# Swapping residues in a minibinder against a HicA family toxin

The target is the type II toxin-antitoxin system HicA family toxin from Microcystis aeruginosa.

Target sequence: MHECLSNQEINFARLLNAFEKAGFRITRQRKHITMTNGEQTITIPRANPVNAYTMAGIVKEAGLTIEEFLELL

Starting binder sequence: DKKYEKKLKKLIKKYMKKIKKGKGKKDLEKYIDKKINDFVDEAEELNKDIPDPYKRHKMVTKAERELDKKTDEWLKEN

Folding the sequences together gives this model.
């Protein structure tokens, strides 16, 4: 179901905001941004836009469905 | 896959040596941040031929986390 993500140009800042709404907090900021919610740790590339397949994989690593993630954008 | 993993393990060792050379520097944190950013750039270049973008990202970030862990362990001892 990457088609919904492929139709949007989503940069890393929007990803960060969405994951913060999901309860994640930034733990490290370098070329990649590492976030955790205490159970899962995800890493977000600094890109504009973020590749849709990469984004979908990160969303699933965070424990969200694509639909849940889209509601947080 | 195993080809890229072997190269990334060698790169981790290379950058651990570089990081340890910073021992005693006035601003070690900035030195380490730069070295880890350089590692990420080189790791991304090594993996650029992997066609799956998520696999590329995951392999690089797994290696970055390993380097972070080794660096943190070294910092606890120094």

All structures and binding effects here come from computation, not measurement.

## p.Val60Ile and p.Thr61Ile

The first candidate combines p.Val60Ile with p.Thr61Ile and is predicted to bind worse than the starting design. In binder helix 3, Val60 originally grazes target His32, while Thr61 rests against target His32 and Thr43. Two larger side chains may crowd this spot, but the candidate cannot be placed reliably.

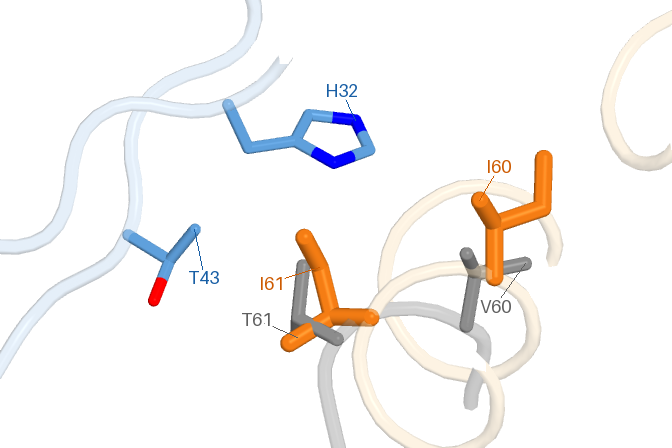
The swaps p.Thr61Ile and p.Val60Ile, with old side chains gray, new ones orange, and target His32 and Thr43 blue. The close-ups each come from a single predicted structure, whose polar contacts are dashed; the description keeps to bonds found in a majority of the models.

## p.Val40Leu and p.His57Met

Together, p.Val40Leu and p.His57Met are predicted to be damaging. In the parent sequence, Val40 touches target Lys31, and His57 hydrogen-bonds to the target's Thr43 backbone while nestling against its Pro45, Thr54 and Ile58. Methionine cannot donate that bond, a plausible cost, although the new arrangement is uncertain.

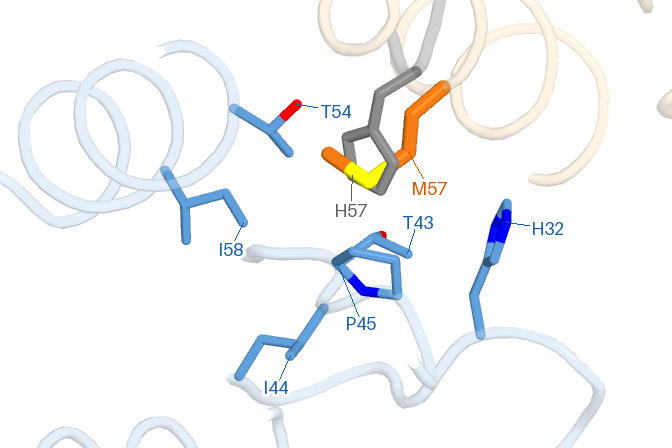
The swap p.His57Met beside target Thr43, Pro45, Thr54 and Ile58.

## p.Asn37Thr and p.Glu64Ile

With p.Asn37Thr and p.Glu64Ile, the candidate is far inferior by the score. The parent sequence hydrogen-bonds through Asn37 to the target's Lys31 backbone, and through Glu64 to target His32. No dependable complex emerges, but threonine may fall short of the first bond, and isoleucine cannot form the second.

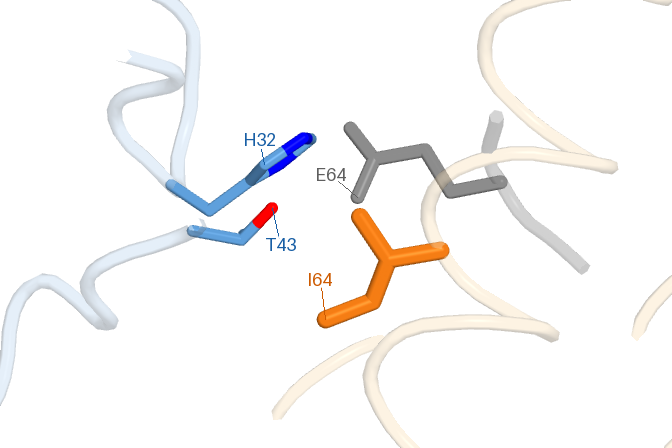
The swap p.Glu64Ile near target His32 and Thr43.

## p.Tyr54Ser and p.His57Gln

A candidate carrying p.Tyr54Ser and p.His57Gln is predicted to bind far worse. Binder Tyr54 ordinarily covers target Thr54, Gly57 and Glu61, hydrogen-bonding to the last. Removing its ring along with that of binder His57 probably sacrifices much of the packing against this target helix, though the resulting geometry is unresolved.

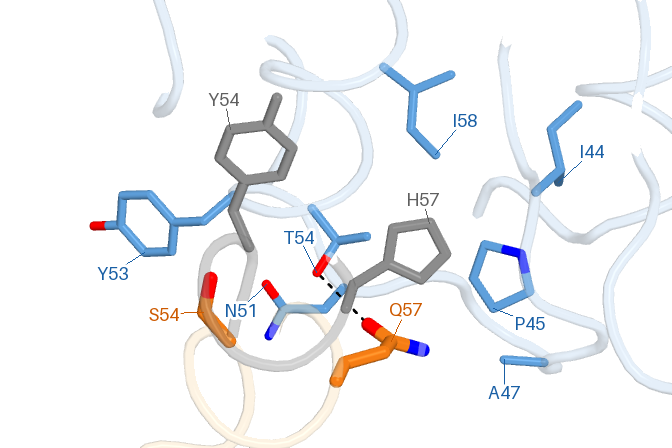
The swaps p.His57Gln and p.Tyr54Ser with target Pro45, Tyr53, Thr54 and Ile58.

## p.Asp33Trp and p.His57Gln

Pairing p.Asp33Trp with p.His57Gln is predicted to be severely damaging. Tryptophan cannot reproduce the salt bridge from binder Asp33 to target Arg30, and glutamine may fill the histidine's site poorly. The modelled placement is unreliable, and neither swap can be blamed alone.

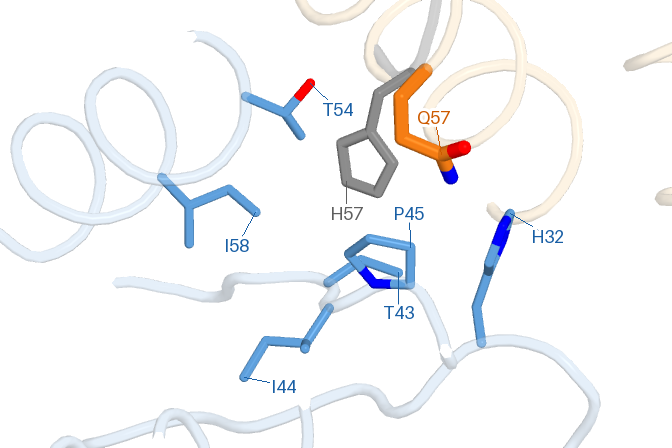
The swap p.His57Gln, overlaid on the earlier pose, near target Thr43, Pro45 and Ile58.

## p.Glu64Lys and p.Asp68Glu

The swaps p.Glu64Lys and p.Asp68Glu yield a candidate far inferior by the score. In the parent sequence, Asp68 forms salt bridges with target Arg28 and Arg30, while Glu64 bonds to target His32. Lysine may be repelled by these arginines, and the longer glutamate may misalign the bridges. No trustworthy structure is available to check either idea.

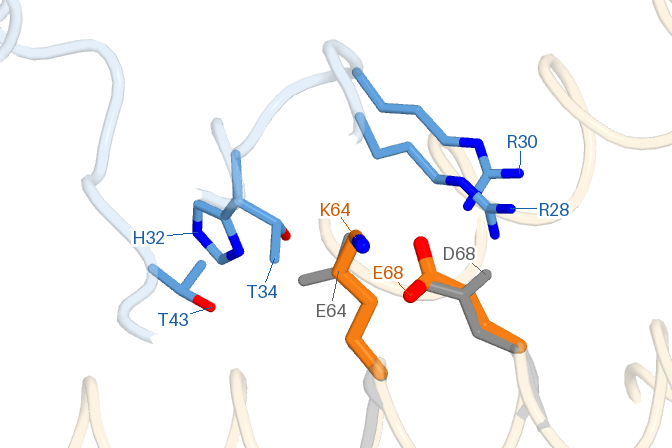
The swaps p.Asp68Glu and p.Glu64Lys, superimposed on the earlier pose, with target Arg28, Arg30 and His32.

## p.Val40Ile and p.Thr61Val

Together, p.Val40Ile and p.Thr61Val are predicted to be advantageous. Ile40, in binder helix 2, keeps valine's contact with target Lys31 and also reaches target His32. Binder Val61 gives up threonine's contact with that histidine but stays against target Thr43. The added nonpolar surface may fit this patch more snugly. Both swaps enter the parent sequence.

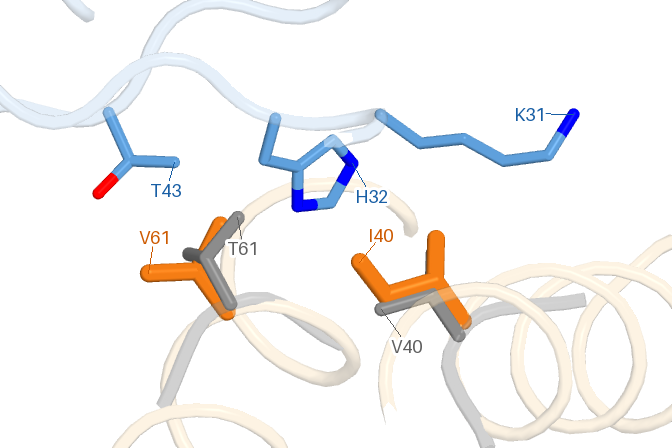
The swaps p.Thr61Val and p.Val40Ile beside target Lys31, His32 and Thr43.

## p.Asn37Asp and p.Glu44Arg

Introducing p.Asn37Asp and p.Glu44Arg is predicted to be tolerated, leaving the score about level. Like asparagine, binder Asp37 touches target Lys31 and bonds to its backbone. Like glutamate, binder Arg44 hydrogen-bonds to target His32. These preserved contacts may explain why the charge changes matter so little together. Neither swap is kept.

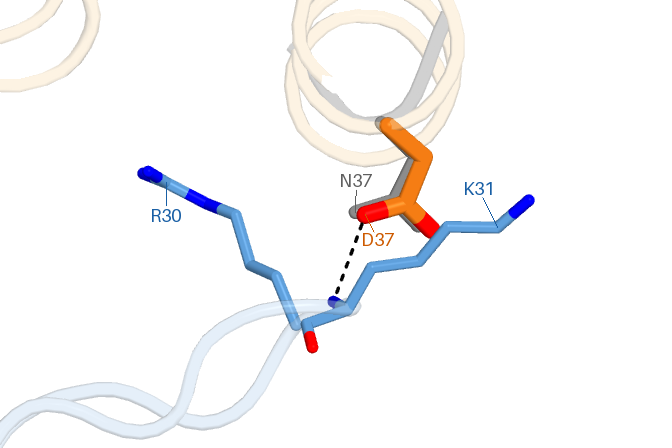
The swap p.Asn37Asp near target Arg30 and Lys31.

## p.His57Tyr and p.Val61Ala

With p.His57Tyr and p.Val61Ala, the candidate is predicted to bind far worse. Binder Tyr57 retains histidine's contacts, adding a bond to the target's Ile44 backbone and packing against its Thr43, which binder Ala61 still touches. Binder Arg65 also gains a salt bridge to target Glu61.

However, binder Pro53 loses its backbone hydrogen bond to target Thr54, and binder Tyr54 separates from target Glu61. The swaps may shift the helix, so that local gains cost neighbouring contacts.

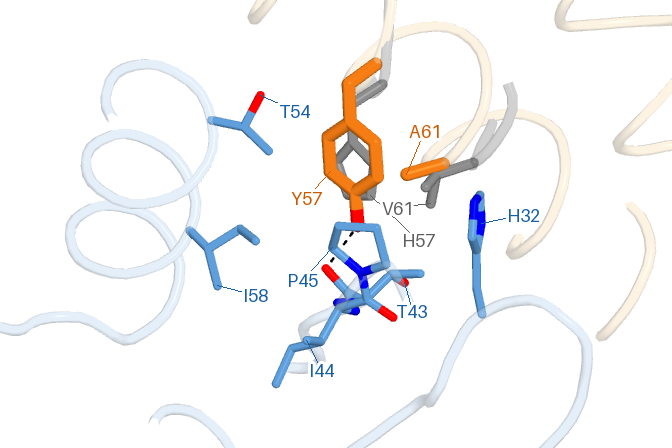
The swaps p.His57Tyr and p.Val61Ala with target Thr43, Ile44, Pro45 and Thr54.

## p.Leu28Ile and p.Lys35Val

The candidate bearing p.Leu28Ile and p.Lys35Val is superior by the score. Both positions lie in binder helix 2, and neither consistently touches the target before or after, so contacts do not explain the gain. Both swaps are carried forward.

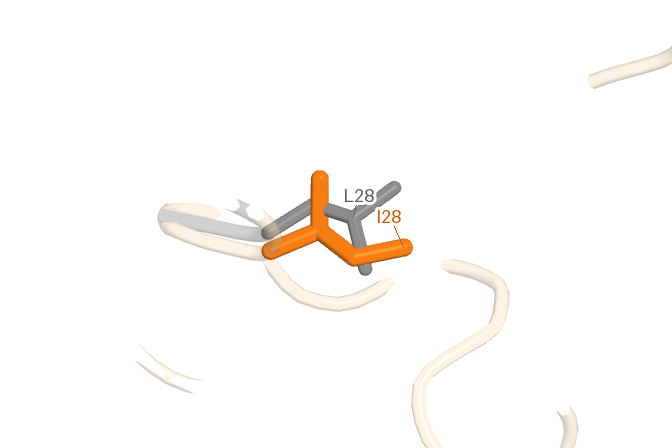
The swap p.Leu28Ile, with no target residue near enough to draw.

## p.Asp33Phe and p.Tyr54His

Combining p.Asp33Phe with p.Tyr54His is predicted to be damaging. Binder Phe33 still leans on target Arg30 but forfeits the salt bridge. Binder His54 keeps the hydrogen bond to target Glu61, yet packs against only target Gly57. These losses apparently outweigh gains elsewhere, including a salt bridge from binder Glu64 to target Arg30.

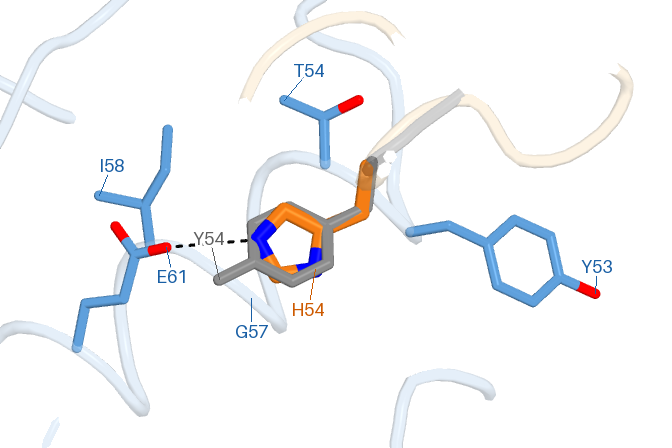
The swap p.Tyr54His beside target Thr54, Gly57 and Glu61.

## p.His57Arg and p.Lys58Glu

After p.His57Arg and p.Lys58Glu, the candidate is inferior by the score. Binder Arg57 keeps the bond to the target's Thr43 backbone and forms a salt bridge with its Glu61, but leaves its Pro45 and Ile58. Binder Glu58 loses lysine's faint contact with target Glu61, and binder Pro53 trades target Asn51 and Thr54 for target Tyr53. A new charge pair seems a poor substitute for histidine's compact fit.

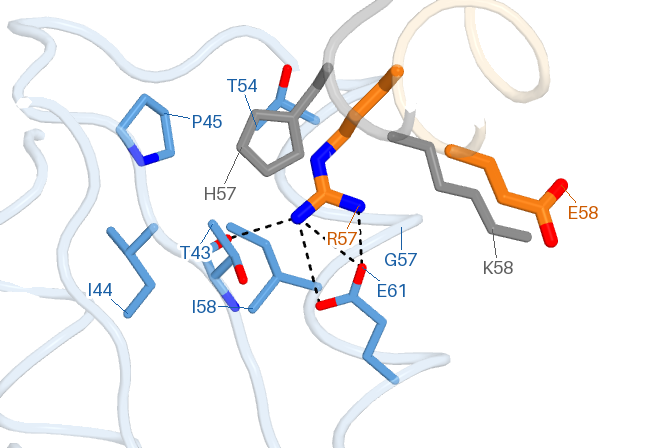
The swaps p.His57Arg and p.Lys58Glu near target Thr43, Thr54, Ile58 and Glu61.

## p.Glu44Gln and p.Asp68Lys

The pair p.Glu44Gln and p.Asp68Lys is predicted to be highly damaging. Glutamine could in principle preserve binder Glu44's bond to target His32, whereas lysine puts a positive charge where aspartate paired with target Arg28 and Arg30. Repulsion is a reasonable guess, though the candidate finds no convincing position on the target.

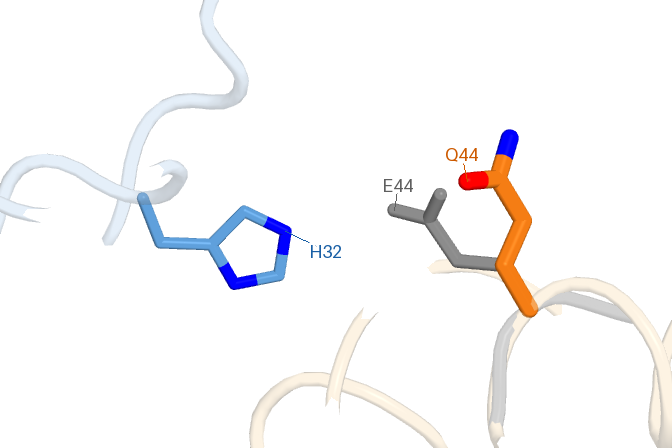
The swap p.Glu44Gln, laid onto the earlier pose, beside target His32.

## p.Arg65Tyr and p.Asp68His

A candidate with p.Arg65Tyr and p.Asp68His is predicted to bind much worse. Binder Arg65 hydrogen-bonds to the target's Thr41 backbone and to its Thr43, whereas tyrosine makes no lasting contact. Binder His68 touches and hydrogen-bonds to target Arg28, but both of aspartate's salt bridges disappear. A new bridge from binder Lys58 to target Glu61 apparently cannot compensate.

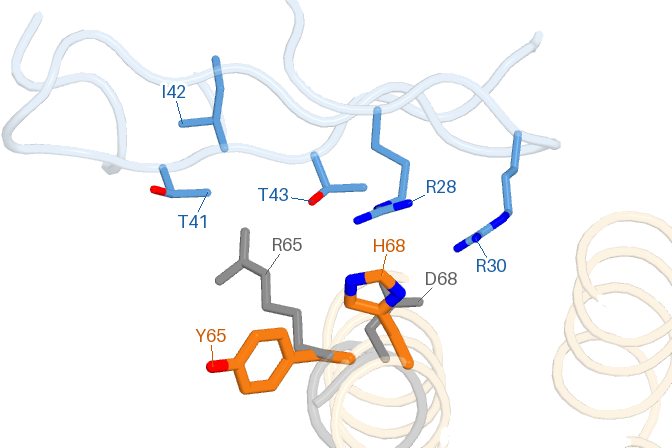
The swaps p.Asp68His and p.Arg65Tyr with target Arg28, Arg30, Thr41 and Thr43.

## p.Tyr54Trp and p.Val60Pro

Making p.Tyr54Trp and p.Val60Pro leaves the candidate inferior by the score. Binder Trp54 extends tyrosine's packing to target Ile58 but lacks its hydrogen bond to target Glu61. Binder Pro60 loses valine's light touch on target His32. Proline may also distort helix 3, which would fit the reduced packing by binder His57 and Glu64.

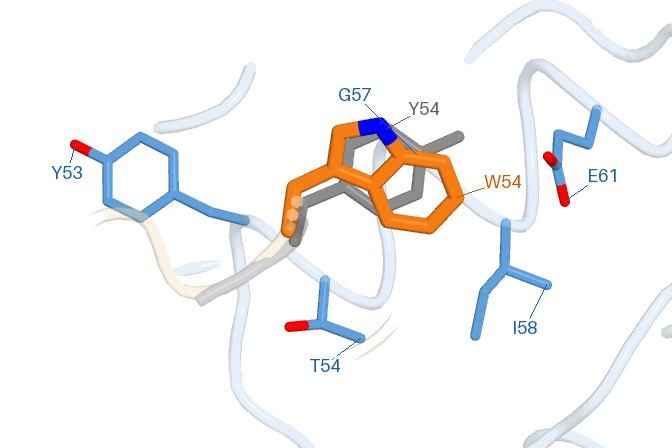
The swap p.Tyr54Trp near target Thr54, Gly57, Ile58 and Glu61.

## p.Ile36Val and p.Asn78Gln

With p.Ile36Val and p.Asn78Gln, the candidate is predicted to bind better. The smaller Val36, in binder helix 2, still rests against target Arg30, and the binder's terminal residue 78 makes no persistent target contact in either form. Binder Asp72 loses its salt bridge to target Arg28, so the contacts leave the improvement unexplained. Both swaps are retained.

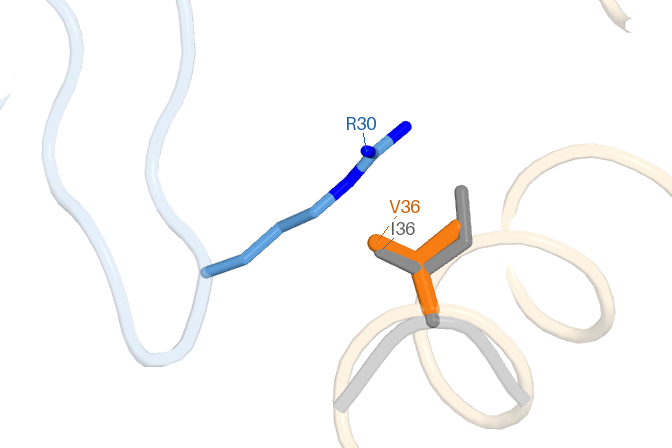
The swap p.Ile36Val beside target Arg30.

## What the predictions favor

The best design overall carries p.Leu28Ile, p.Lys35Val, p.Ile36Val, p.Val40Ile, p.Thr61Val and p.Asn78Gln. It is predicted to bind far better than the start, with a confidently modelled interface.

Final binder sequence: DKKYEKKLKKLIKKYMKKIKKGKGKKDIEKYIDKVVNDFIDEAEELNKDIPDPYKRHKMVVKAERELDKKTDEWLKEQ

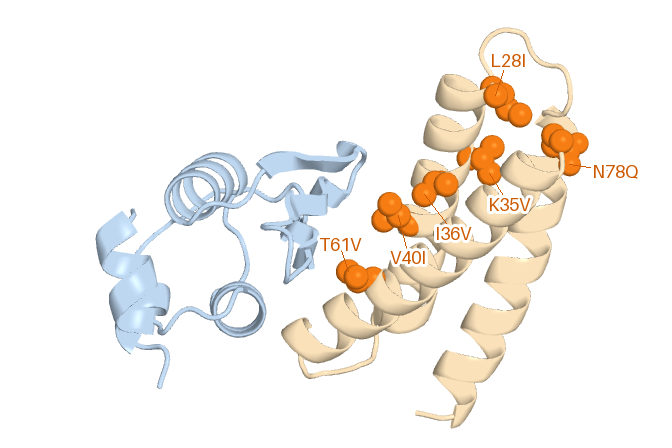
The final complex, with the target pale blue, the binder pale orange, and side chains that differ from the start as orange spheres.

Facing the target's basic patch, the predictions favor acidic binder residues: Asp33 for target Arg30, Asp41 for target Lys31, and Asp68 for target Arg28 and Arg30. Against the target helix, they favor binder Tyr54 and His57, whose rings combine packing with hydrogen bonding, supported by Pro53. Binder Asn37, Glu64 and Arg65 supply further hydrogen bonds, while modest aliphatic side chains suit binder positions 36, 40 and 61.

Because the swaps come in pairs, individual effects remain inferences. Still, the predictions argue against replacing binder Tyr54, His57 or Arg65, removing the acids at binder positions 33, 64 and 68, or putting proline in the middle of helix 3. They favor keeping those anchors and making small aliphatic adjustments around them.